How does a small antibody domain grip a surface that mixes negative charge with greasy patches? Carboxylates want salt bridges or hydrogen bonds in exchange for the water they give up, while methionines and prolines want close nonpolar company. A bacterial ABM domain-containing protein poses this problem, and the binder here is a nanobody. All structures and binding outcomes below are computational predictions, not measurements.

Target sequence: MNKGTITEIVEFNIMPGISDEEFIEIVNSLEEGFHKKQKGFIDTELVKGKDRQWIMIQHWESRDSVKESSRLLMREEITNDFRDMIDPKSVRMLILDKIKTWNK

Starting nanobody: QVQLVESGGGLVQAGGSLRLSCVVSGSTFGVRVMGWYRQAPGKQRELVAAITAKGKEMYVDSVKGRFTISKDNAKKTVYLQMNSLKPEDTADYFCNLRTSDEPFGPVWGQGTQVTVSS

In silico complex, binder last:
């Protein structure tokens, strides 16, 4: 377990009328075209809540990696399709230090 | 620098139709999503429909099948065709857009009133 890694949690609602399959494809493009190329990126877990709520749980090697990735996400053209499908007023973000993991 | 002017509201009988227009003035560079919201007295402003720069149309369930959003890029105009209008569609209707320069806050127009009588 990597003590000192960062967990980023981004909660949001997607825009109405977007199917789960359609949104997953948009996230696939974001992950392949953007996140996997970011320094310090480890992985993304995508989970769904009620109604239009989705959460991305991402792991990073450092807070600097999260900050730089977040800056580029807001300006890189390849992220536009993802950002267009998100209700911007619904976005909540937590950036957390990973402390400990327990496995079965 | 971007301004929105809505028009086309008015009084209409239930079952009737109206077409709302939203004219965008100023630079349209970087416009990503255009939408229509509505606000009835005492209620929060709610999304009605939206259209992306690539033409994807999105509707809330309460208007799906009755309302159509469209755009005319040459005229810098977004439309909302409202058919089979119901009294519960009565509200102020607001156009908005999201741009590359304003990714966190949409630009809003002044609104146009739609009143649907029984």
């Amino acid at each position: 377990m990597n003590k000192g890694t960062i967990t980023e949690i981004v909660e949001f609602n997607i825009m109405p009328g977007i199917s789960d399959e359609e949104f997953i494809e948009i996230v696939n493009s974001l992950e392949e075209g953007f996140h996997k190329k970011q320094k310090g990126f480890i992985d993304t877990e995508l989970v769904k809540g009620k109604d239009r709520q989705w959460i991305m749980i991402q792991h990073w090697e450092s807070r600097d990696s999260v900050k730089e990735s977040s800056r580029l996400l807001m300006r890189e053209e390849i992220t536009n399709d993802f950002r267009d499908m998100i209700d911007p007023k619904s976005v909540r973000m937590l950036i957390l230090d990973k402390i400990k993991t327990w496995n079965k | 620098q971007v301004q929105l002017v809505e028009s086309g509201g008015g009084l209409v009988q239930a079952g009737g139709s109206l077409r709302l227009s939203c004219v965008v003035s100023g630079s349209t560079f970087g416009v990503r999503v255009m939408g229509w919201y509505r606000q009835a007295p005492g209620k929060q402003r709610e999304l009605v429909a939206a259209i992306t720069a690539k033409g994807k149309e999105m509707y809330v369930d309460s208007v799906k099948g009755r309302f159509t959003i469209s755009k005319d890029n040459a005229k810098k105009t977004v439309y909302l065709q409202m058919n089979s209008l119901k009294p519960e569609d009565t509200a102020d209707y607001f156009c908005n857009l999201r741009t590359s320069d304003e990714p966190f806050g949409p630009v809003w127009g002044q609104g146009t009133q739609v009143t649907v009588s029984s």

Residues are numbered sequentially along each chain, without an antibody numbering scheme. Each candidate is compared with the parent sequence, meaning the best design up to that point.

## V33A+F104S

The binder's V33, in CDR1, rests against target D84, and its F104, in CDR3, lies on target M74. What happens when both shrink?

The calculation disfavors the pair, and no reliable complex emerges. Losing nonpolar surface is a plausible cause, though neither edit can be blamed separately.

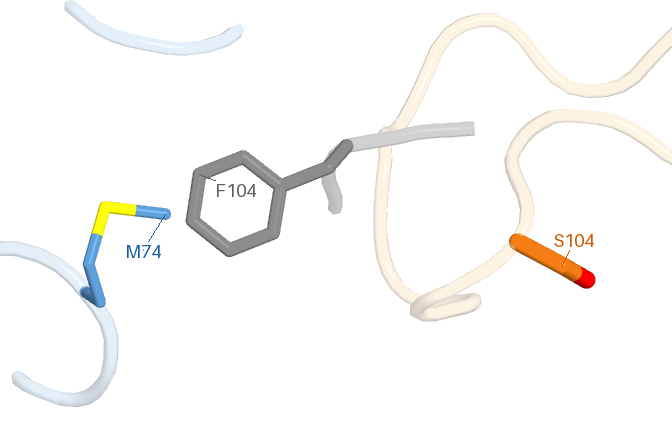
F104S near target M74, overlaid on the parent's pose, with the old side chain gray, the new one orange and target residues blue. Throughout, dashed lines are the polar contacts of just the one model drawn; the text goes by what most predictions agree on, which may be fewer bonds.

## Y59G+R98W

In the binder's CDR2, Y59 grazes target P16 and G17. R98, in CDR3, hydrogen-bonds to the backbone of target D84 and I86 and leans on P88. How do glycine and tryptophan fare in their places?

They are predicted to impair binding, and the pose becomes uncertain. Tryptophan probably cannot reproduce arginine's bonds to backbone carbonyls, while glycine may loosen CDR2.

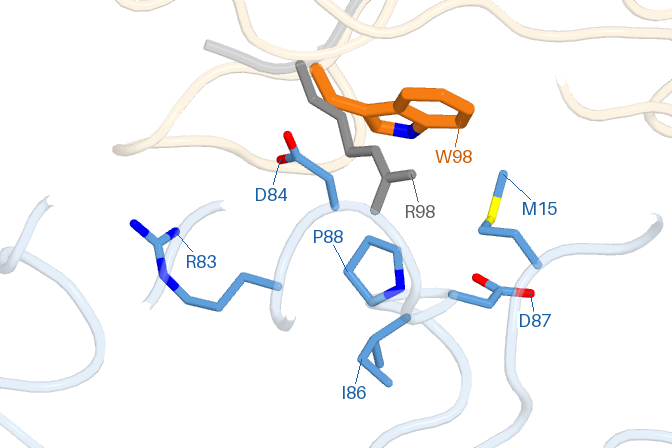
R98W with target M15, R83, D84, I86, D87 and P88.

## A50Y

A50 in CDR2 only brushes target M15. Would tyrosine make more of that contact?

This edit is predicted to be deleterious, leaving no dependable pose. Since it comes alone, the effect belongs to position 50, where there may be too little room for a ring.

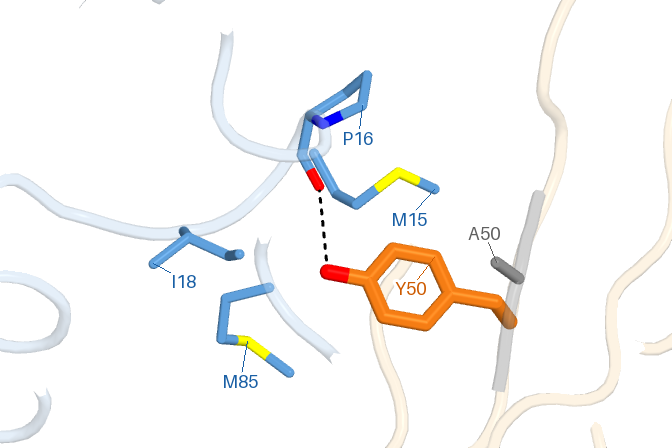
A50Y with target M15, P16, I18 and M85.

## F29S+E102Q

Neither F29 in CDR1 nor E102 in CDR3 keeps a steady hold on the target. Does removing a ring and a charge matter here?

The calculation favors this candidate, which becomes the parent sequence. Neither new residue makes a lasting contact, so contacts do not explain the gain. Shedding negative charge near an acidic target could help, but the effect of F29S cannot be separated from it.

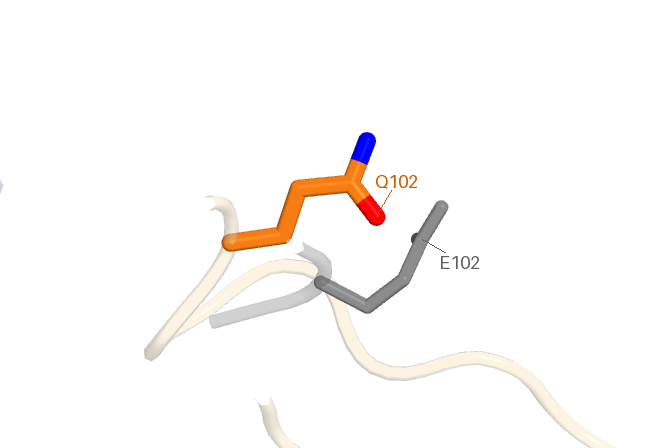
E102Q, with no target residue close enough to draw.

## Y59A+R98H

The binder's Y59 skims target P16, while R98 still bonds to the target backbone at D84 and I86 and touches P88. Can alanine and histidine stand in?

Predicted binding is impaired, with no trustworthy pose. Histidine, shorter and usually neutral, may miss the carbonyls that arginine reaches. As in the tryptophan candidate, however, Y59 changes too and could share the blame.

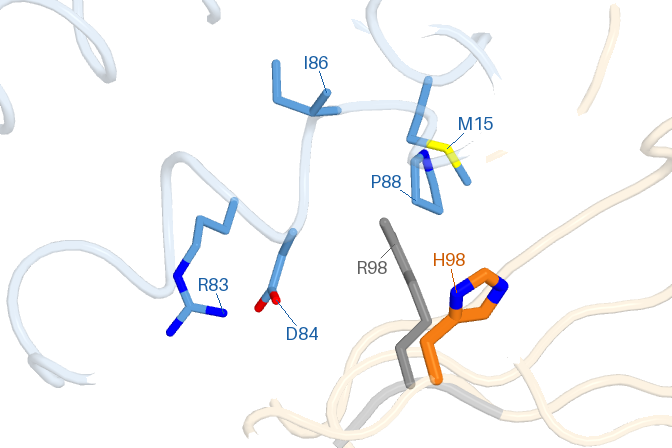
R98H with target M15, R83, D84, I86 and P88.

## V33F+S100K

The binder's V33 sits against target D84, and S100 in CDR3 lightly touches target M74 and R83. What do larger side chains bring?

The pair is predicted to be strongly deleterious, and the binder finds no convincing placement. Phenylalanine may crowd D84, or lysine may sit badly beside the positive R83.

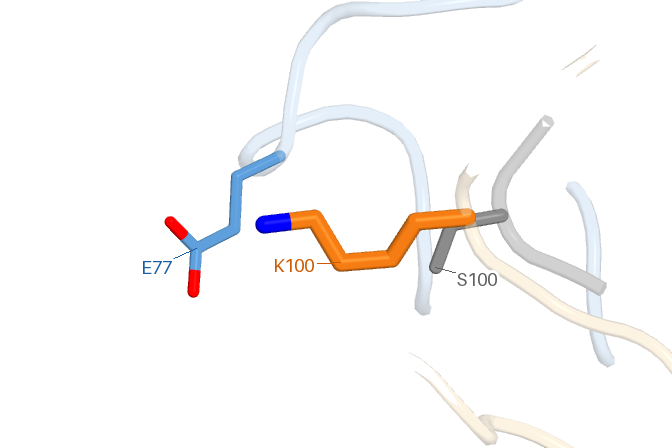
S100K with target E77.

## V33A+P103S

Here the binder's V33 again gives up bulk beside target D84, while serine replaces P103, a CDR3 residue lying against target M74 and R83. How does the interface respond?

This combination is heavily disfavored by the calculation and yields no settled pose. Both edits remove nonpolar surface, and losing proline may also relax the loop, so either could be responsible.

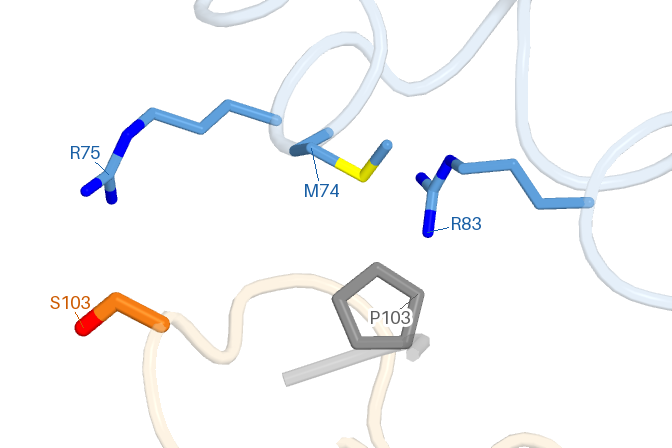
P103S overlaid on the parent's pose, with target M74, R75 and R83.

## R32G

In the parent sequence, R32 of CDR1 lies against target N80 and D84 and forms salt bridges with D81 and D84. What if its side chain goes?

Binding is predicted to suffer severely, and no clear pose remains. This lone edit shows how much the model depends on R32, probably because it pairs with the acidic helix, although glycine's flexibility may add to the loss.

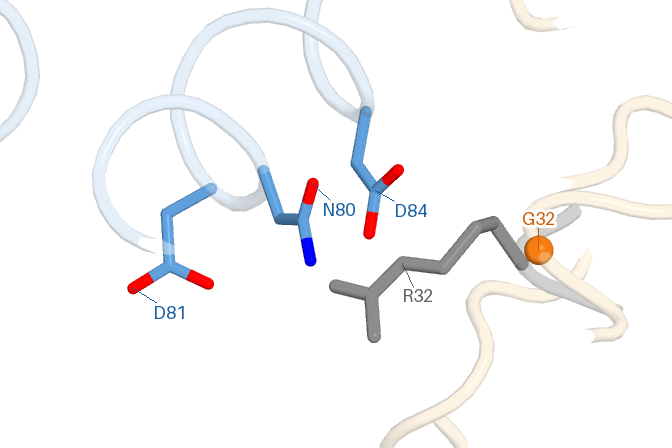
R32G with target N80, D81 and D84.

## P103V

The binder's P103 nestles against target M74 and R83. What difference does valine make?

The edit is predicted to be about neutral, and the parent sequence stays. V103 only grazes M74, but binder K54 gains a salt bridge to target D81 and binder S100 a backbone hydrogen bond to target R83. These gains may offset the looser packing.

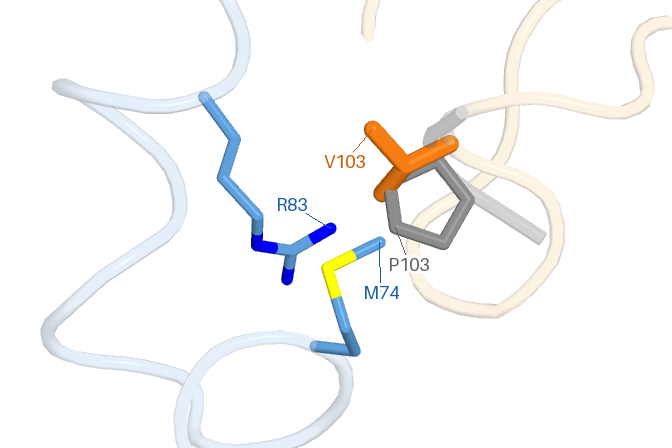
P103V with target M74 and R83.

## R32K+Y59I

Lysine keeps the charge of the binder's R32, which bridges to target D81 and D84, while isoleucine replaces Y59 at the edge of target P16. Is the same charge enough?

The calculation strongly disfavors the pair and cannot place it reliably. Lysine lacks the broad, flat guanidinium group that can span neighboring carboxylates. That is a reasonable explanation, but Y59I may contribute as well.

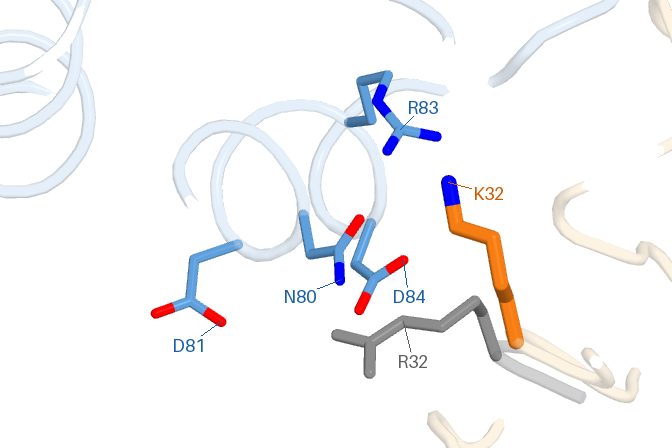
R32K with target N80, D81, R83 and D84.

## V33S+T52V

These edits shift polarity in opposite directions. The binder's V33 contacts target D84, and T52 in CDR2 just reaches target M85. Does the exchange suit the site?

It is predicted to impair binding greatly, with the pose left unresolved. Smaller, larger and polar replacements for V33 have all accompanied losses, suggesting a snug fit for valine, though each came with another edit.

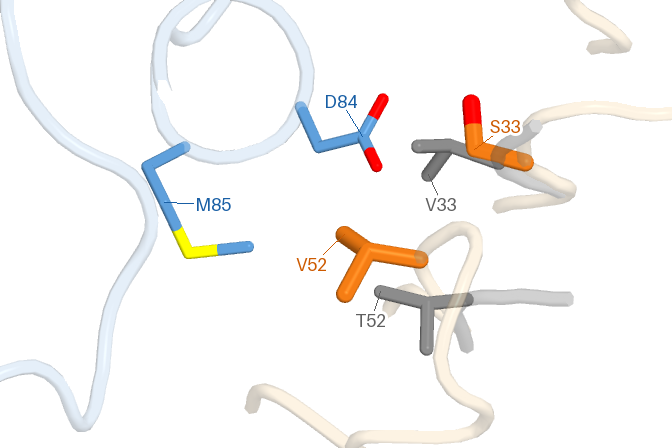
T52V and V33S overlaid on the parent's pose, with target D84 and M85.

## R32N+M58I

Asparagine replaces the binder's R32, partner of target D81 and D84. Isoleucine replaces M58, which extends from CDR2 onto target M15 and P16. Can these shorter residues serve?

A large deleterious effect is predicted, and no credible pose is found. Asparagine cannot form salt bridges, and branched isoleucine may fit less easily than flexible methionine. Their shares are unknown.

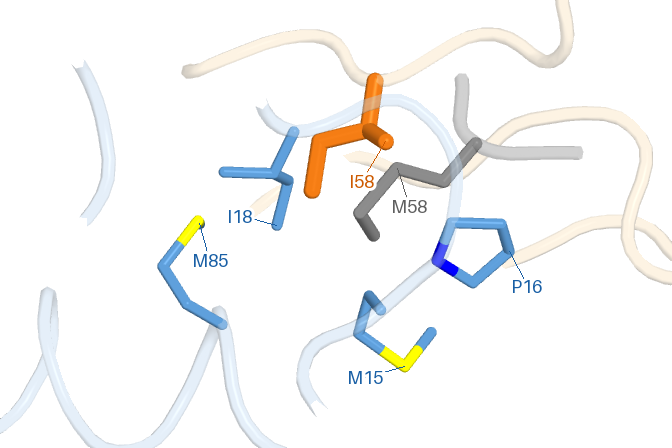
M58I with target M15, P16, I18 and M85.

## V31I

V31 in CDR1 has no persistent contact with the target. Can one extra carbon make a difference?

V31I is predicted to be beneficial and joins F29S+E102Q in the parent sequence. I31 makes no steady contact either, but binder K54 picks up a salt bridge to target D81. Isoleucine may subtly reposition the loops, though the contacts do not show how.

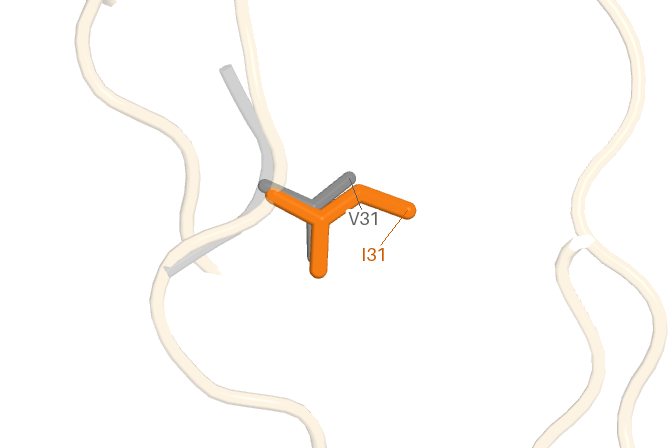
V31I, with no target residue near enough to draw.

## R32I+N96I

The binder's R32 now touches target N80 and forms a salt bridge with D84, while N96 in CDR3 has no regular target partner. What follows if both become isoleucine?

The calculation disfavors this by a wide margin and offers no firm pose. Hydrocarbon cannot compensate a carboxylate, and weakened pairing with the target's acids could underlie the losses seen with every replacement of R32. N96I may impose its own cost.

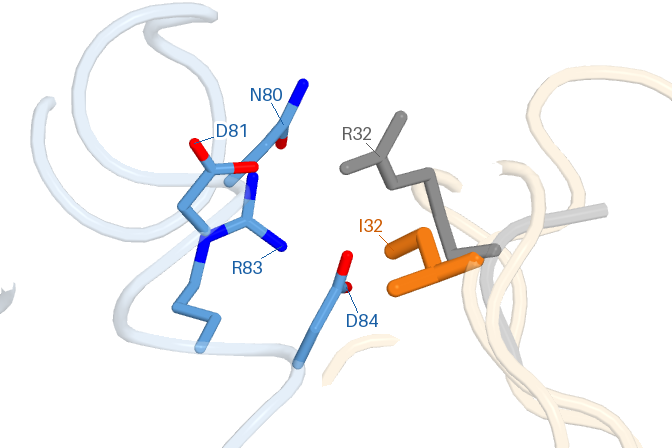
R32I overlaid on the parent's pose, with target N80, D81, R83 and D84.

## T52N

The binder's T52 makes glancing contact with target D84 and M85. How does an amide compare with its hydroxyl and methyl?

The edit is predicted to impair binding. N52 has no steady contact, and the salt bridge from binder K54 to target D81 disappears. Binder Y37 gains a hydrogen bond to target D87 and contact with K89, evidently without making up the difference. Threonine's compact, partly polar shape may help seat CDR2.

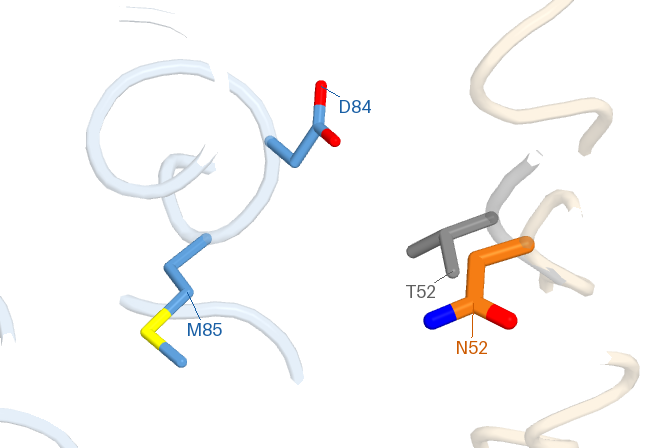
T52N with target D84 and M85.

## G105K+P106L

G105 and P106 in CDR3 make no sustained contact with the target. What comes of replacing both with longer side chains?

The pair is predicted to improve binding and is carried forward. L106 settles against target P88 and K89, and binder F104 gains contact with target I86, while binder M58 loses touch with target P16. K105 finds no steady partner. A broader nonpolar contact is a likely reason, but a reshaped loop or the added positive charge could also help.

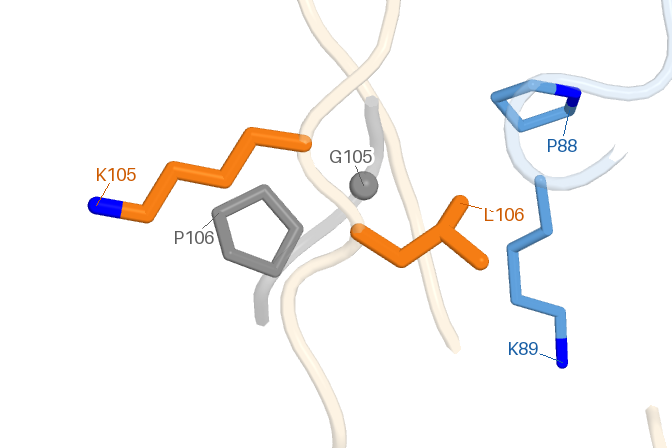
P106L and G105K with target P88 and K89, the earlier binder overlaid on the candidate's pose.

## What this target wants from a binder

The best design carries F29S+V31I+E102Q+G105K+P106L. The calculation favors it strongly over the start and models its interface with confidence.

Final nanobody: QVQLVESGGGLVQAGGSLRLSCVVSGSTSGIRVMGWYRQAPGKQRELVAAITAKGKEMYVDSVKGRFTISKDNAKKTVYLQMNSLKPEDTADYFCNLRTSDQPFKLVWGQGTQVTVSS

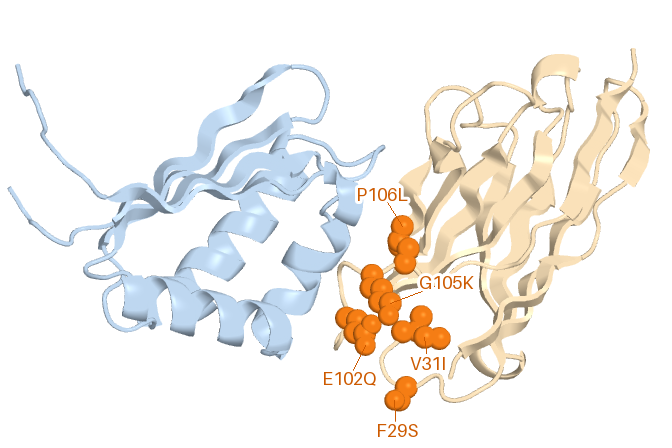
The final complex, with the target pale blue, the binder pale orange and side chains that differ from the start as orange spheres.

The predictions favor positive side chains facing the target's acids. Binder R32 pairs with target D81 and D84 and has the clearest support, while binder K54 meets D81 and K56 meets E22. Binder R98 bonds to the target backbone at D84 and I86, although it was never edited alone.

Around these polar contacts, the models favor nonpolar side chains of fitting size. Binder L47, M58 and V60 cover the target patch formed by M15, P16, I18 and M85, and binder V33 rests on target D84. In CDR3, P103, F104 and L106 spread across target M74, R83, I86, P88 and K89, with valine tolerated at binder position 103.

The calculations argue against removing the binder's R32, putting tyrosine at 50 or putting asparagine at 52. Paired edits also counsel caution at binder V33, Y59 and R98. Every predicted gain comes from editing loop residues that had no steady target contact, so the predictions favor preserving the existing interface and exploring its edges.